# Side chain by side chain: a minibinder against SUMO

On one face of the small ubiquitin-related modifier (SUMO), the edge of a beta sheet runs alongside an alpha helix. The edge strand offers backbone hydrogen bonds to a partner, and between strand and helix lies a hydrophobic groove bordered by lysine and arginine side chains. This was the surface covered by the 68-residue minibinder described here.

Target sequence: MSNQFFPASEASSSSKDLGGKKEGKYIKLKVVGQDNSEVHFKLKTTTHLKKLKELYCQRLGVTTNTLRFLFDGQRIADNHTPKELDMEEDDVIQVYEEQVEDHARI

Starting binder sequence: PPLILIVEIDENGIPRIIIINPRYLRLSGRARRRVYRRYRRIERLLNYYLERGDYRRLLELLRAVENQ

Predicted structure:
């Protein structure tokens, strides 16, 4: 029972293409508001993000056209999916008020 | 410390609310079980309102829980 060493063999080399495809699995995304509140959403990477946006807006009592949702500087449309946007576990969606052209009172 | 709100959307698009109090992770024994039971009850009530479309009561409960 004296095994002082294991055979060590490291065969290097396998460069794989980007073709590592995973079936539509659930991921968790973080939606962060301007008040620093977080709502986490768990959904398949093939699910349209429309429902996420709707549910977040319902939490605030506003309609979906009053907020814009950004990932990595990109505006999220209703028909986008996490897969299309290359989202990964624990990625952050930032939420801002839609900019309305104000006739600002000066 | 803020609560963590998780909305799980299943393959049929049906949402379910899960809440986690981060203090749960720092508690042990009886205190941990007490916090767990409290938030599971709140969770059930949130989902009851969500399922019925009673968004006014849903938002009131969320606000009360977040302000606690």
């Amino acid at each position: 029972m004296s095994n002082q060493f294991f055979p060590a063999s490291e065969a290097s080399s396998s460069s794989k293409d980007l073709g590592g495809k995973k079936e539509g699995k659930y991921i968790k995304l973080k939606v962060v508001g301007q008040d620093n509140s977080e709502v986490h959403f768990k959904l398949k990477t093939t699910t349209h993000l429309k429902k996420l946006k709707e549910l977040y807006c319902q939490r605030l009592g506003v309609t979906t056209n009053t907020l814009r949702f950004l990932f990595d500087g990109q505006r999220i449309a209703d028909n986008h999916t996490p897969k299309e946007l290359d989202m990964e576990e624990d990625d952050v969606i930032q939420v801002y008020e839609e900019q309305v052209e104000d006739h600002a009172r000066i | 410390p803020p609560l963590i709100l998780i909305v799980e959307i299943d393959e049929n698009g049906i949402p379910r609310i899960i809440i986690i109090n981060p203090r749960y992770l720092r508690l042990s024994g009886r205190a941990r079980r007490r916090v767990y039971r409290r938030y599971r009850r709140i969770e059930r009530l949130l989902n009851y309102y969500l399922e019925r479309g009673d968004y006014r009561r849903l938002l009131e409960l969320l606000r009360a829980v977040e302000n606690q």

All structures and binding outcomes below came from a structure prediction model, and none was measured.

In the starting design, the binder's first strand paired with the target's edge strand at H40 and K42, while its third helix rested against target Q58 and R59. Each candidate carried one or two substitutions and was compared with the parent, meaning the best design up to that point.

1. The first candidate carried I9E. Binder I9, in the first strand, made a backbone hydrogen bond with target K42 and rested its side chain against K51, L52 and L55 of the target helix. Predicted affinity fell, and the parent was kept. The candidate could not be placed on the target with confidence, so its contacts are unknown. A glutamate might seem to suit the nearby lysines, but it would also have to sit among leucines, where stripping water from a charge is probably too costly.

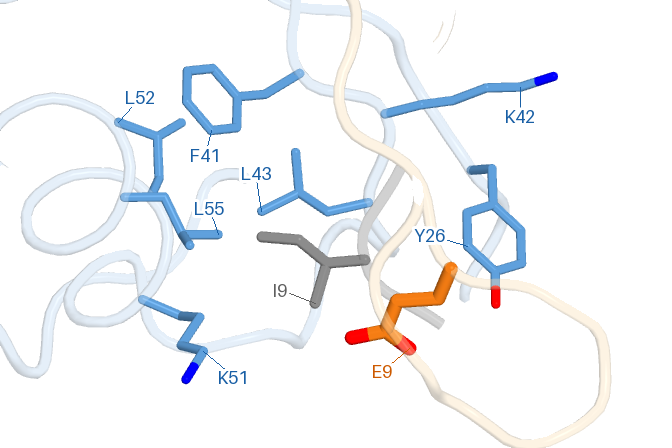
I9E laid onto the parent's pose near target F41, K51, L52 and L55, with the old side chain in gray, the new one in orange and target residues in blue. These views use one predicted model apiece and draw its polar contacts as dashes; a bond that most other predictions lack is treated as absent in the text.

2. Next, I9W was combined with E66R. Binder I9 lay against the target helix, and binder E66, in the third helix, formed a salt bridge with target R59. The predicted effect was negative. No reliable pose emerged. Tryptophan may have been too bulky for the groove, and arginine would have turned an attraction into a meeting of like charges, but this candidate cannot separate the two.

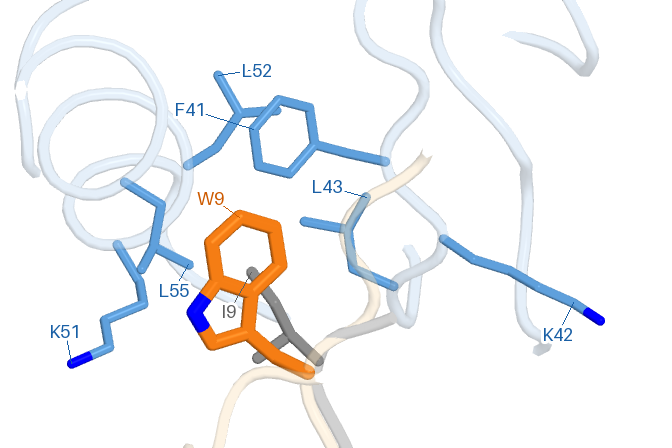
I9W laid onto the parent's pose, with target F41, L43, K51, L52 and L55.

3. Y55W changed an aromatic residue in the binder's third helix, where the tyrosine leaned on target Q58. Predicted affinity rose, and this candidate became the parent. The tryptophan kept the contact with Q58 and also reached target L55, while elsewhere binder E11 settled against target K44. The larger ring system probably helped by covering more nonpolar surface on the target helix.

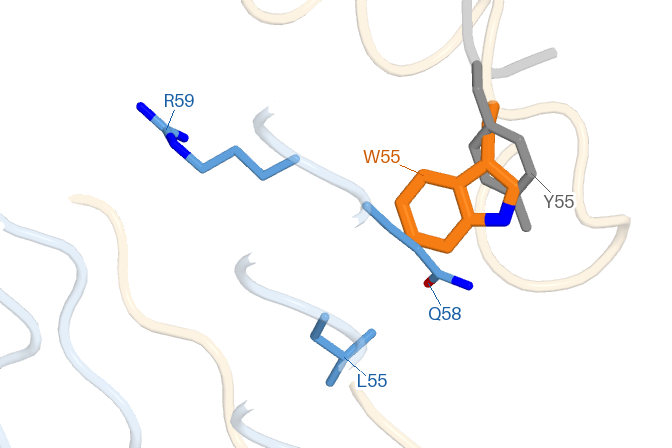
Y55W beside target L55, Q58 and R59.

4. L50R and E66N came together. Binder L50, in the second helix, only grazed target L55, whereas binder E66 held the salt bridge to target R59. The pair sent predicted affinity sharply down, leaving no trustworthy model of the complex. A neutral asparagine cannot make that salt bridge, and an arginine in place of leucine may have disturbed the binder's own packing. Either or both could be responsible.

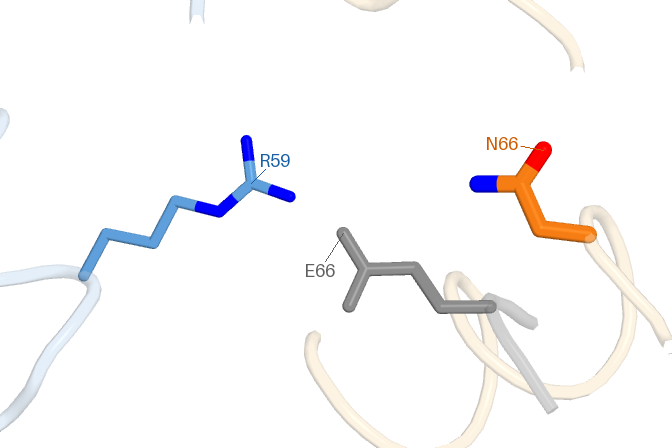
E66N with target R59.

5. I9W was then tried alone. In the current parent, binder I9 touched target F41 as well as K51, L52 and L55, and its backbone bonded to target K42. The predicted effect was strongly negative, and the binder had no dependable placement. With no second substitution involved, the loss belonged to the tryptophan. Together with I9E, this suggests a site that needs a side chain both nonpolar and modest in size.

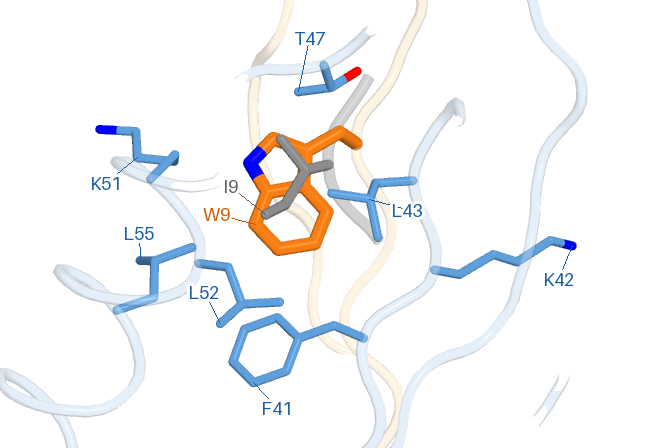
I9W overlaid on the parent's pose among target F41, L43, T47, K51, L52 and L55.

6. V7I added a single carbon to a side chain in the first strand. Binder V7 sat against target F41 and made backbone hydrogen bonds with target H40 and K42. This brought a rise in predicted affinity, and I7 was carried forward. The isoleucine had the same partners as the valine, and neighbouring binder I6 picked up a contact with target K42. Those contacts explain little, but isoleucine may fill the groove more fully while keeping the beta-branched shape that suits a strand.

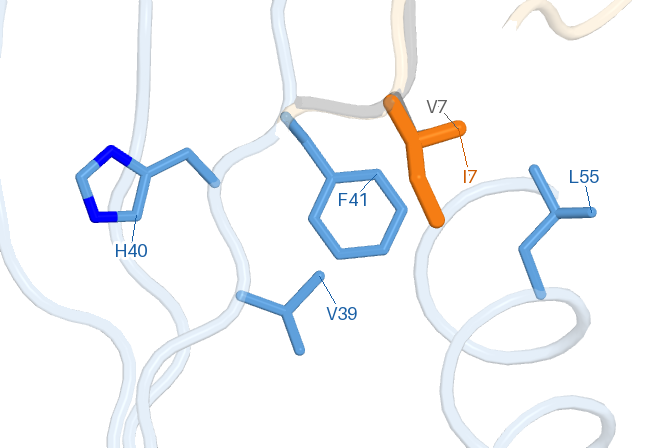
V7I with target V39, H40, F41 and L55.

7. This candidate paired L5Q with E11G. Binder L5, in the first strand, made only glancing contact with target H40 and R59, while binder E11, in the following loop, lay against target K44 and formed a salt bridge with it. The predicted effect was positive, so both substitutions entered the parent. Q5 made a hydrogen bond to target R59, and G11 lightly brushed target Y26. The new hydrogen bond may have outweighed the lost salt bridge, or glycine may have eased the turn of the loop; this candidate alone could not apportion the credit.

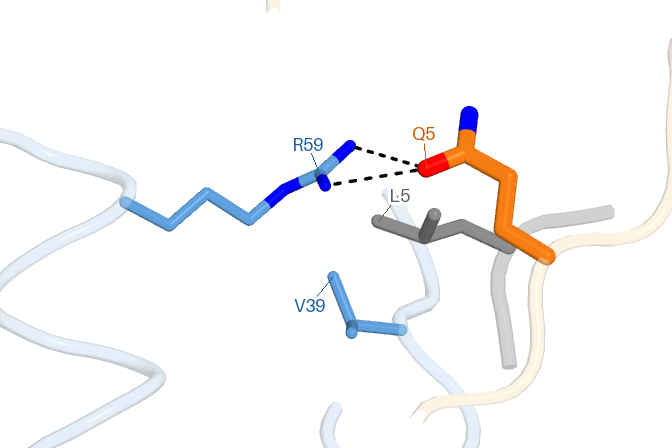
L5Q near target V39 and R59.

8. I7T put a threonine where binder I7 had pressed on target F41 and paired through its backbone with target H40 and K42. Predicted affinity fell steeply, and no convincing pose was found. Threonine is beta-branched like valine and isoleucine and has the same backbone groups, so the likely trouble was its hydroxyl, a polar group facing a phenylalanine in a greasy groove.

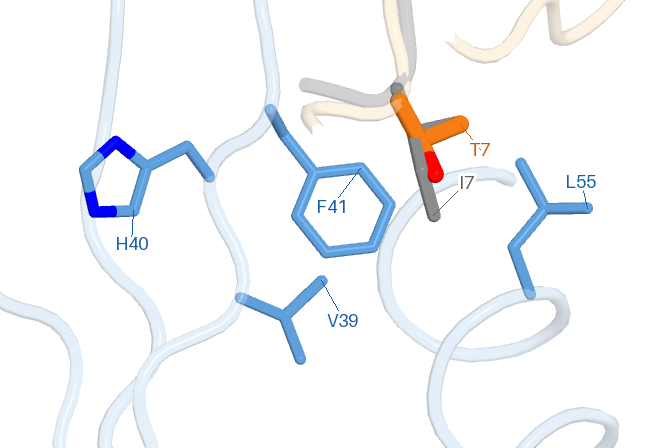
I7T laid onto the parent's pose, with target V39, H40, F41 and L55.

9. I4V and L59M each exchanged one hydrophobic residue for another. Binder I4, in the first strand, had no consistent contact with the target, and binder L59, in the third helix, rested on target R59. Together they had a large negative predicted effect. The pose was too uncertain for contacts to explain the result. Valine might have loosened the binder's own core, or flexible methionine might have packed less well, but neither was tested separately.

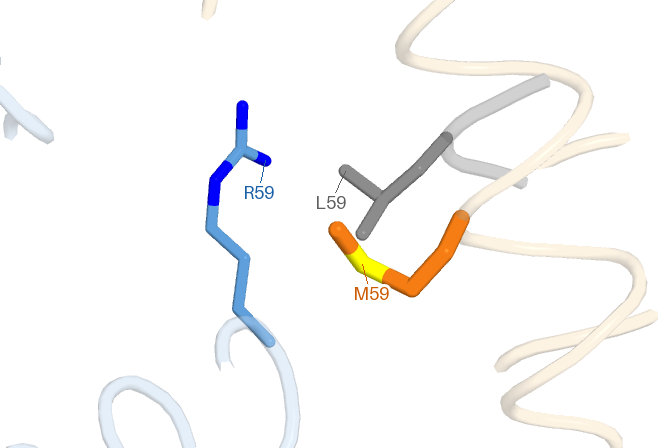
Binder L59M with target R59.

10. Q5L restored the starting leucine while leaving G11 in place. In the parent, binder Q5 hydrogen-bonded to target R59. With the reversal, predicted affinity fell, so glutamine stayed. The leucine again only skimmed target H40 and R59, and the binder shifted on the target. This isolated one half of candidate 7: glutamine was preferred here in its own right, probably because its amide can accept a hydrogen bond from arginine.

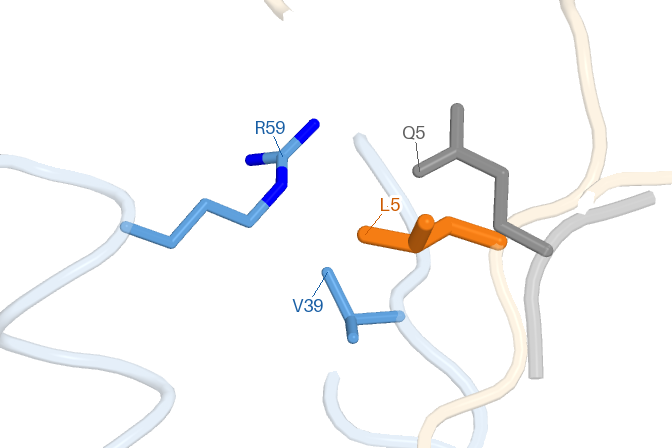
Q5L near target V39 and R59.

11. L59R placed a long, positively charged side chain where binder L59 had lain against target R59. Predicted affinity rose, making this the new parent. The binder's arginine still touched target R59, extended to target L60 and G61, and hydrogen-bonded to the backbone of target Q58. Elsewhere, binder Q5 gained a backbone hydrogen bond with target H40, binder I9 traded target L52 for L43, and binder W55 renewed its contact with target L55. Two arginines might be expected to repel, but the end of a helix exposes backbone carbonyls, and reaching one of them plausibly more than covered that cost.

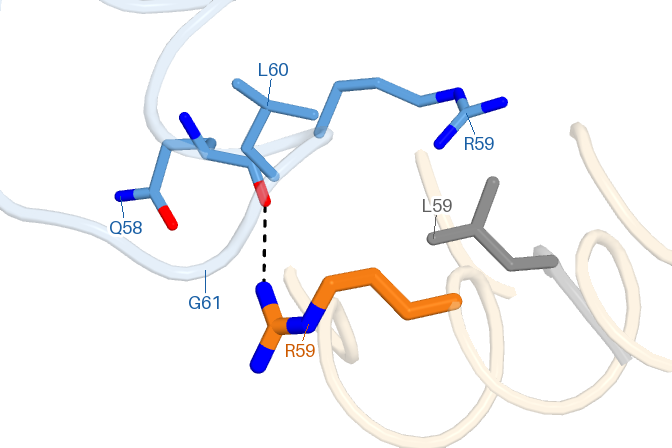
Binder L59R alongside target Q58, R59, L60 and G61.

12. L62I moved a side chain's branch point without changing its size. Binder L62, in the third helix, was another residue in contact with target R59. A large fall in predicted affinity followed. Isoleucine still touched that arginine, but binder W55 lost its contact with it, and binder I9 lost target L43. Beta-branched residues fit helices less comfortably than leucine, so a small local change may have unsettled the wider interface.

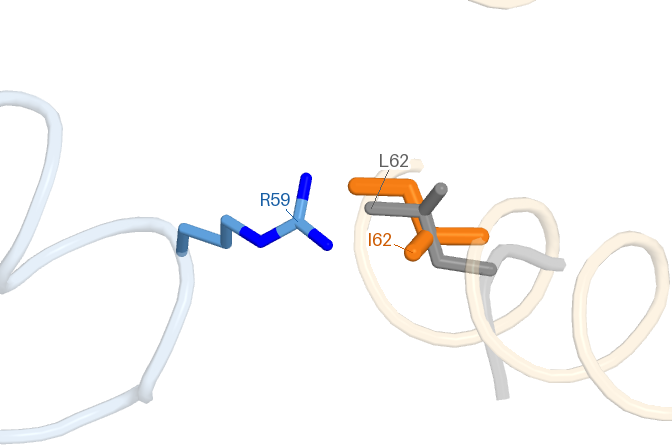
L62I with target R59.

13. W55P replaced the binder tryptophan that by now spanned target L55, Q58 and R59. The predicted effect was heavily negative. Proline reached only target Q58, and binder R59 lost its hydrogen bond to that residue's backbone, although binder P15 gained a contact with target K51. Losing the broad ring was a likely cause, and proline's constrained backbone may also have altered how the third helix sat.

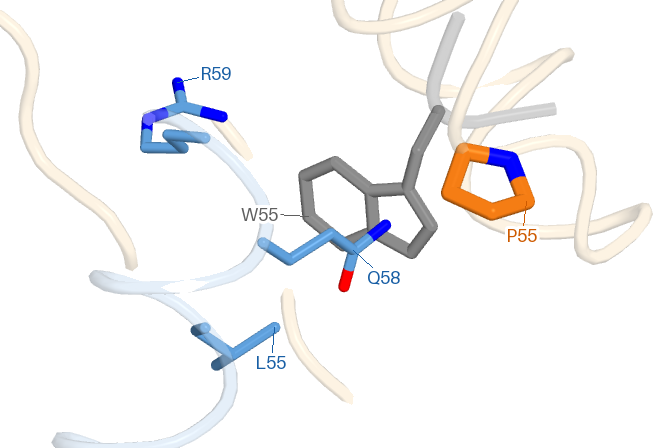
W55P beside target L55, Q58 and R59.

14. G11I and L62W enlarged two side chains at once. In the parent, the backbone of binder G11 hydrogen-bonded to target Y26, and binder L62 lay against target R59. Predicted affinity dropped a long way. I11 touched target K44 in place of the bond to Y26, while W62 stayed on target R59. Binder W55 lost its contact with that arginine, and binder P15 gained one with target K51. The W55 loss echoed L62I and may point to a need for leucine's shape at position 62, but a stiffer loop could also have contributed.

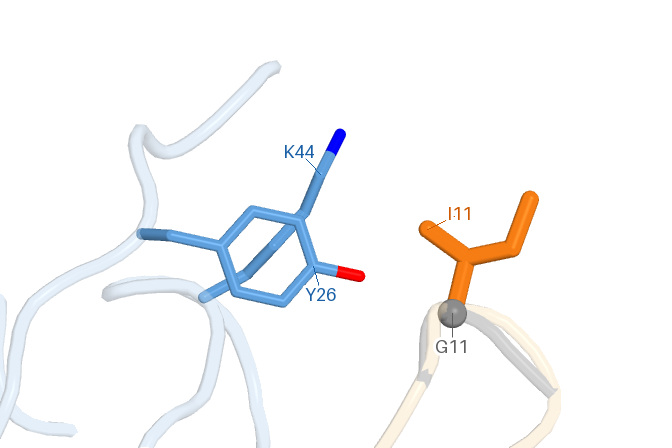
G11I with target Y26 and K44.

15. E8D and R59A shortened two side chains. Binder E8 lay along target K42 and formed a salt bridge with it, while binder R59 bonded to the backbone of target Q58 and touched target R59, L60 and G61. The result was a steep fall in predicted affinity, with no credible pose. Alanine cannot replace the arginine's reach or hydrogen bond, and aspartate may have been too short for the lysine, though their separate shares are unknown.

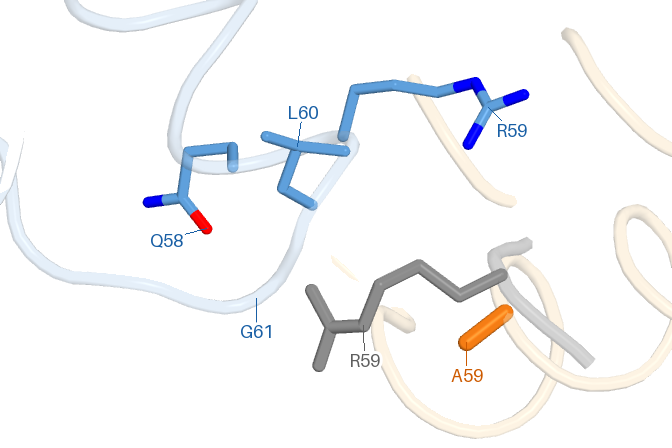
Binder R59A laid onto the parent's pose, with target Q58, R59, L60 and G61.

16. R59T changed only the binder arginine that stretched along target Q58 to G61 and bonded to the Q58 backbone. Its predicted effect was strongly negative, and the parent stood. Threonine made just a faint contact with target R59, while binder I6 picked up target K28. Since both leucine and arginine had packed more fully here, length probably matters at this position, with arginine's hydrogen bond an added advantage.

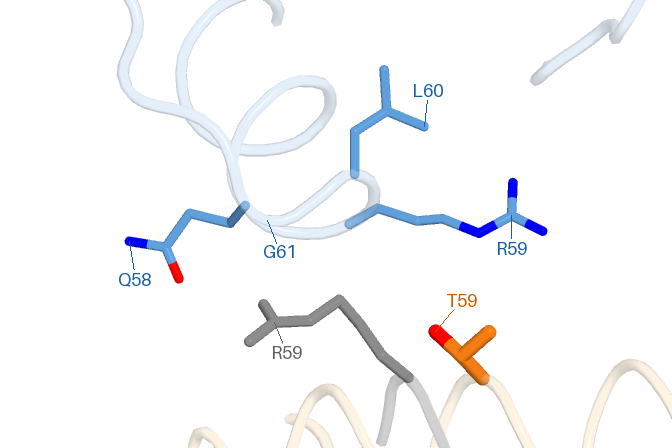
Binder R59T alongside target Q58, R59, L60 and G61.

The best design overall was candidate 11, which carried L5Q, V7I, E11G, Y55W and L59R. Its predicted affinity was far above that of the start, and its interface was modelled with confidence.

Final binder sequence: PPLIQIIEIDGNGIPRIIIINPRYLRLSGRARRRVYRRYRRIERLLNYYLERGDWRRLRELLRAVENQ

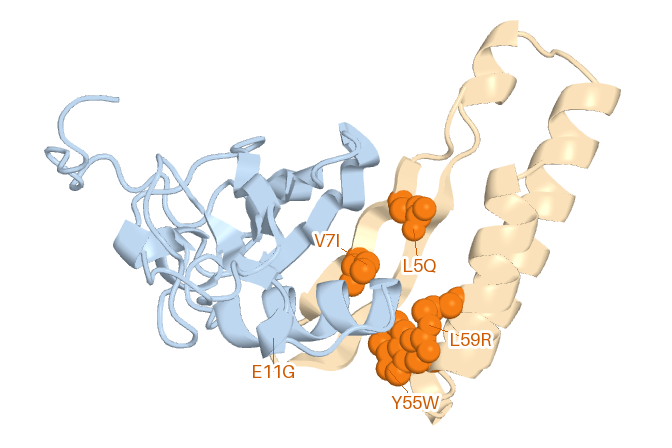
The whole final complex, with the target in pale blue, the binder in pale orange and the side chains that differ from the start as orange spheres.

Against this target, the predictions favor a binder strand that pairs with target H40 and K42 through the backbones of positions 5, 7 and 9. Positions 7 and 9 point into the groove and did best with isoleucine; a polar residue at 7, and a charge or large ring at 9, are choices to avoid. Beside them, the favored design has a glutamine at 5 for target R59, a glutamate at 8 for target K42 and a glycine at 11 near target Y26, although the last two were never tested singly.

On the binder's third helix, the predictions favor a broad tryptophan at 55, an arginine at 59 long enough to reach the backbone at the end of the target helix, and a leucine at 62. Proline at 55, a short side chain at 59 and isoleucine at 62 were all costly. Binder E66 also seems worth keeping, though it was only changed in pairs: its salt bridge joins binder Q5, W55, R59 and L62 in surrounding target R59.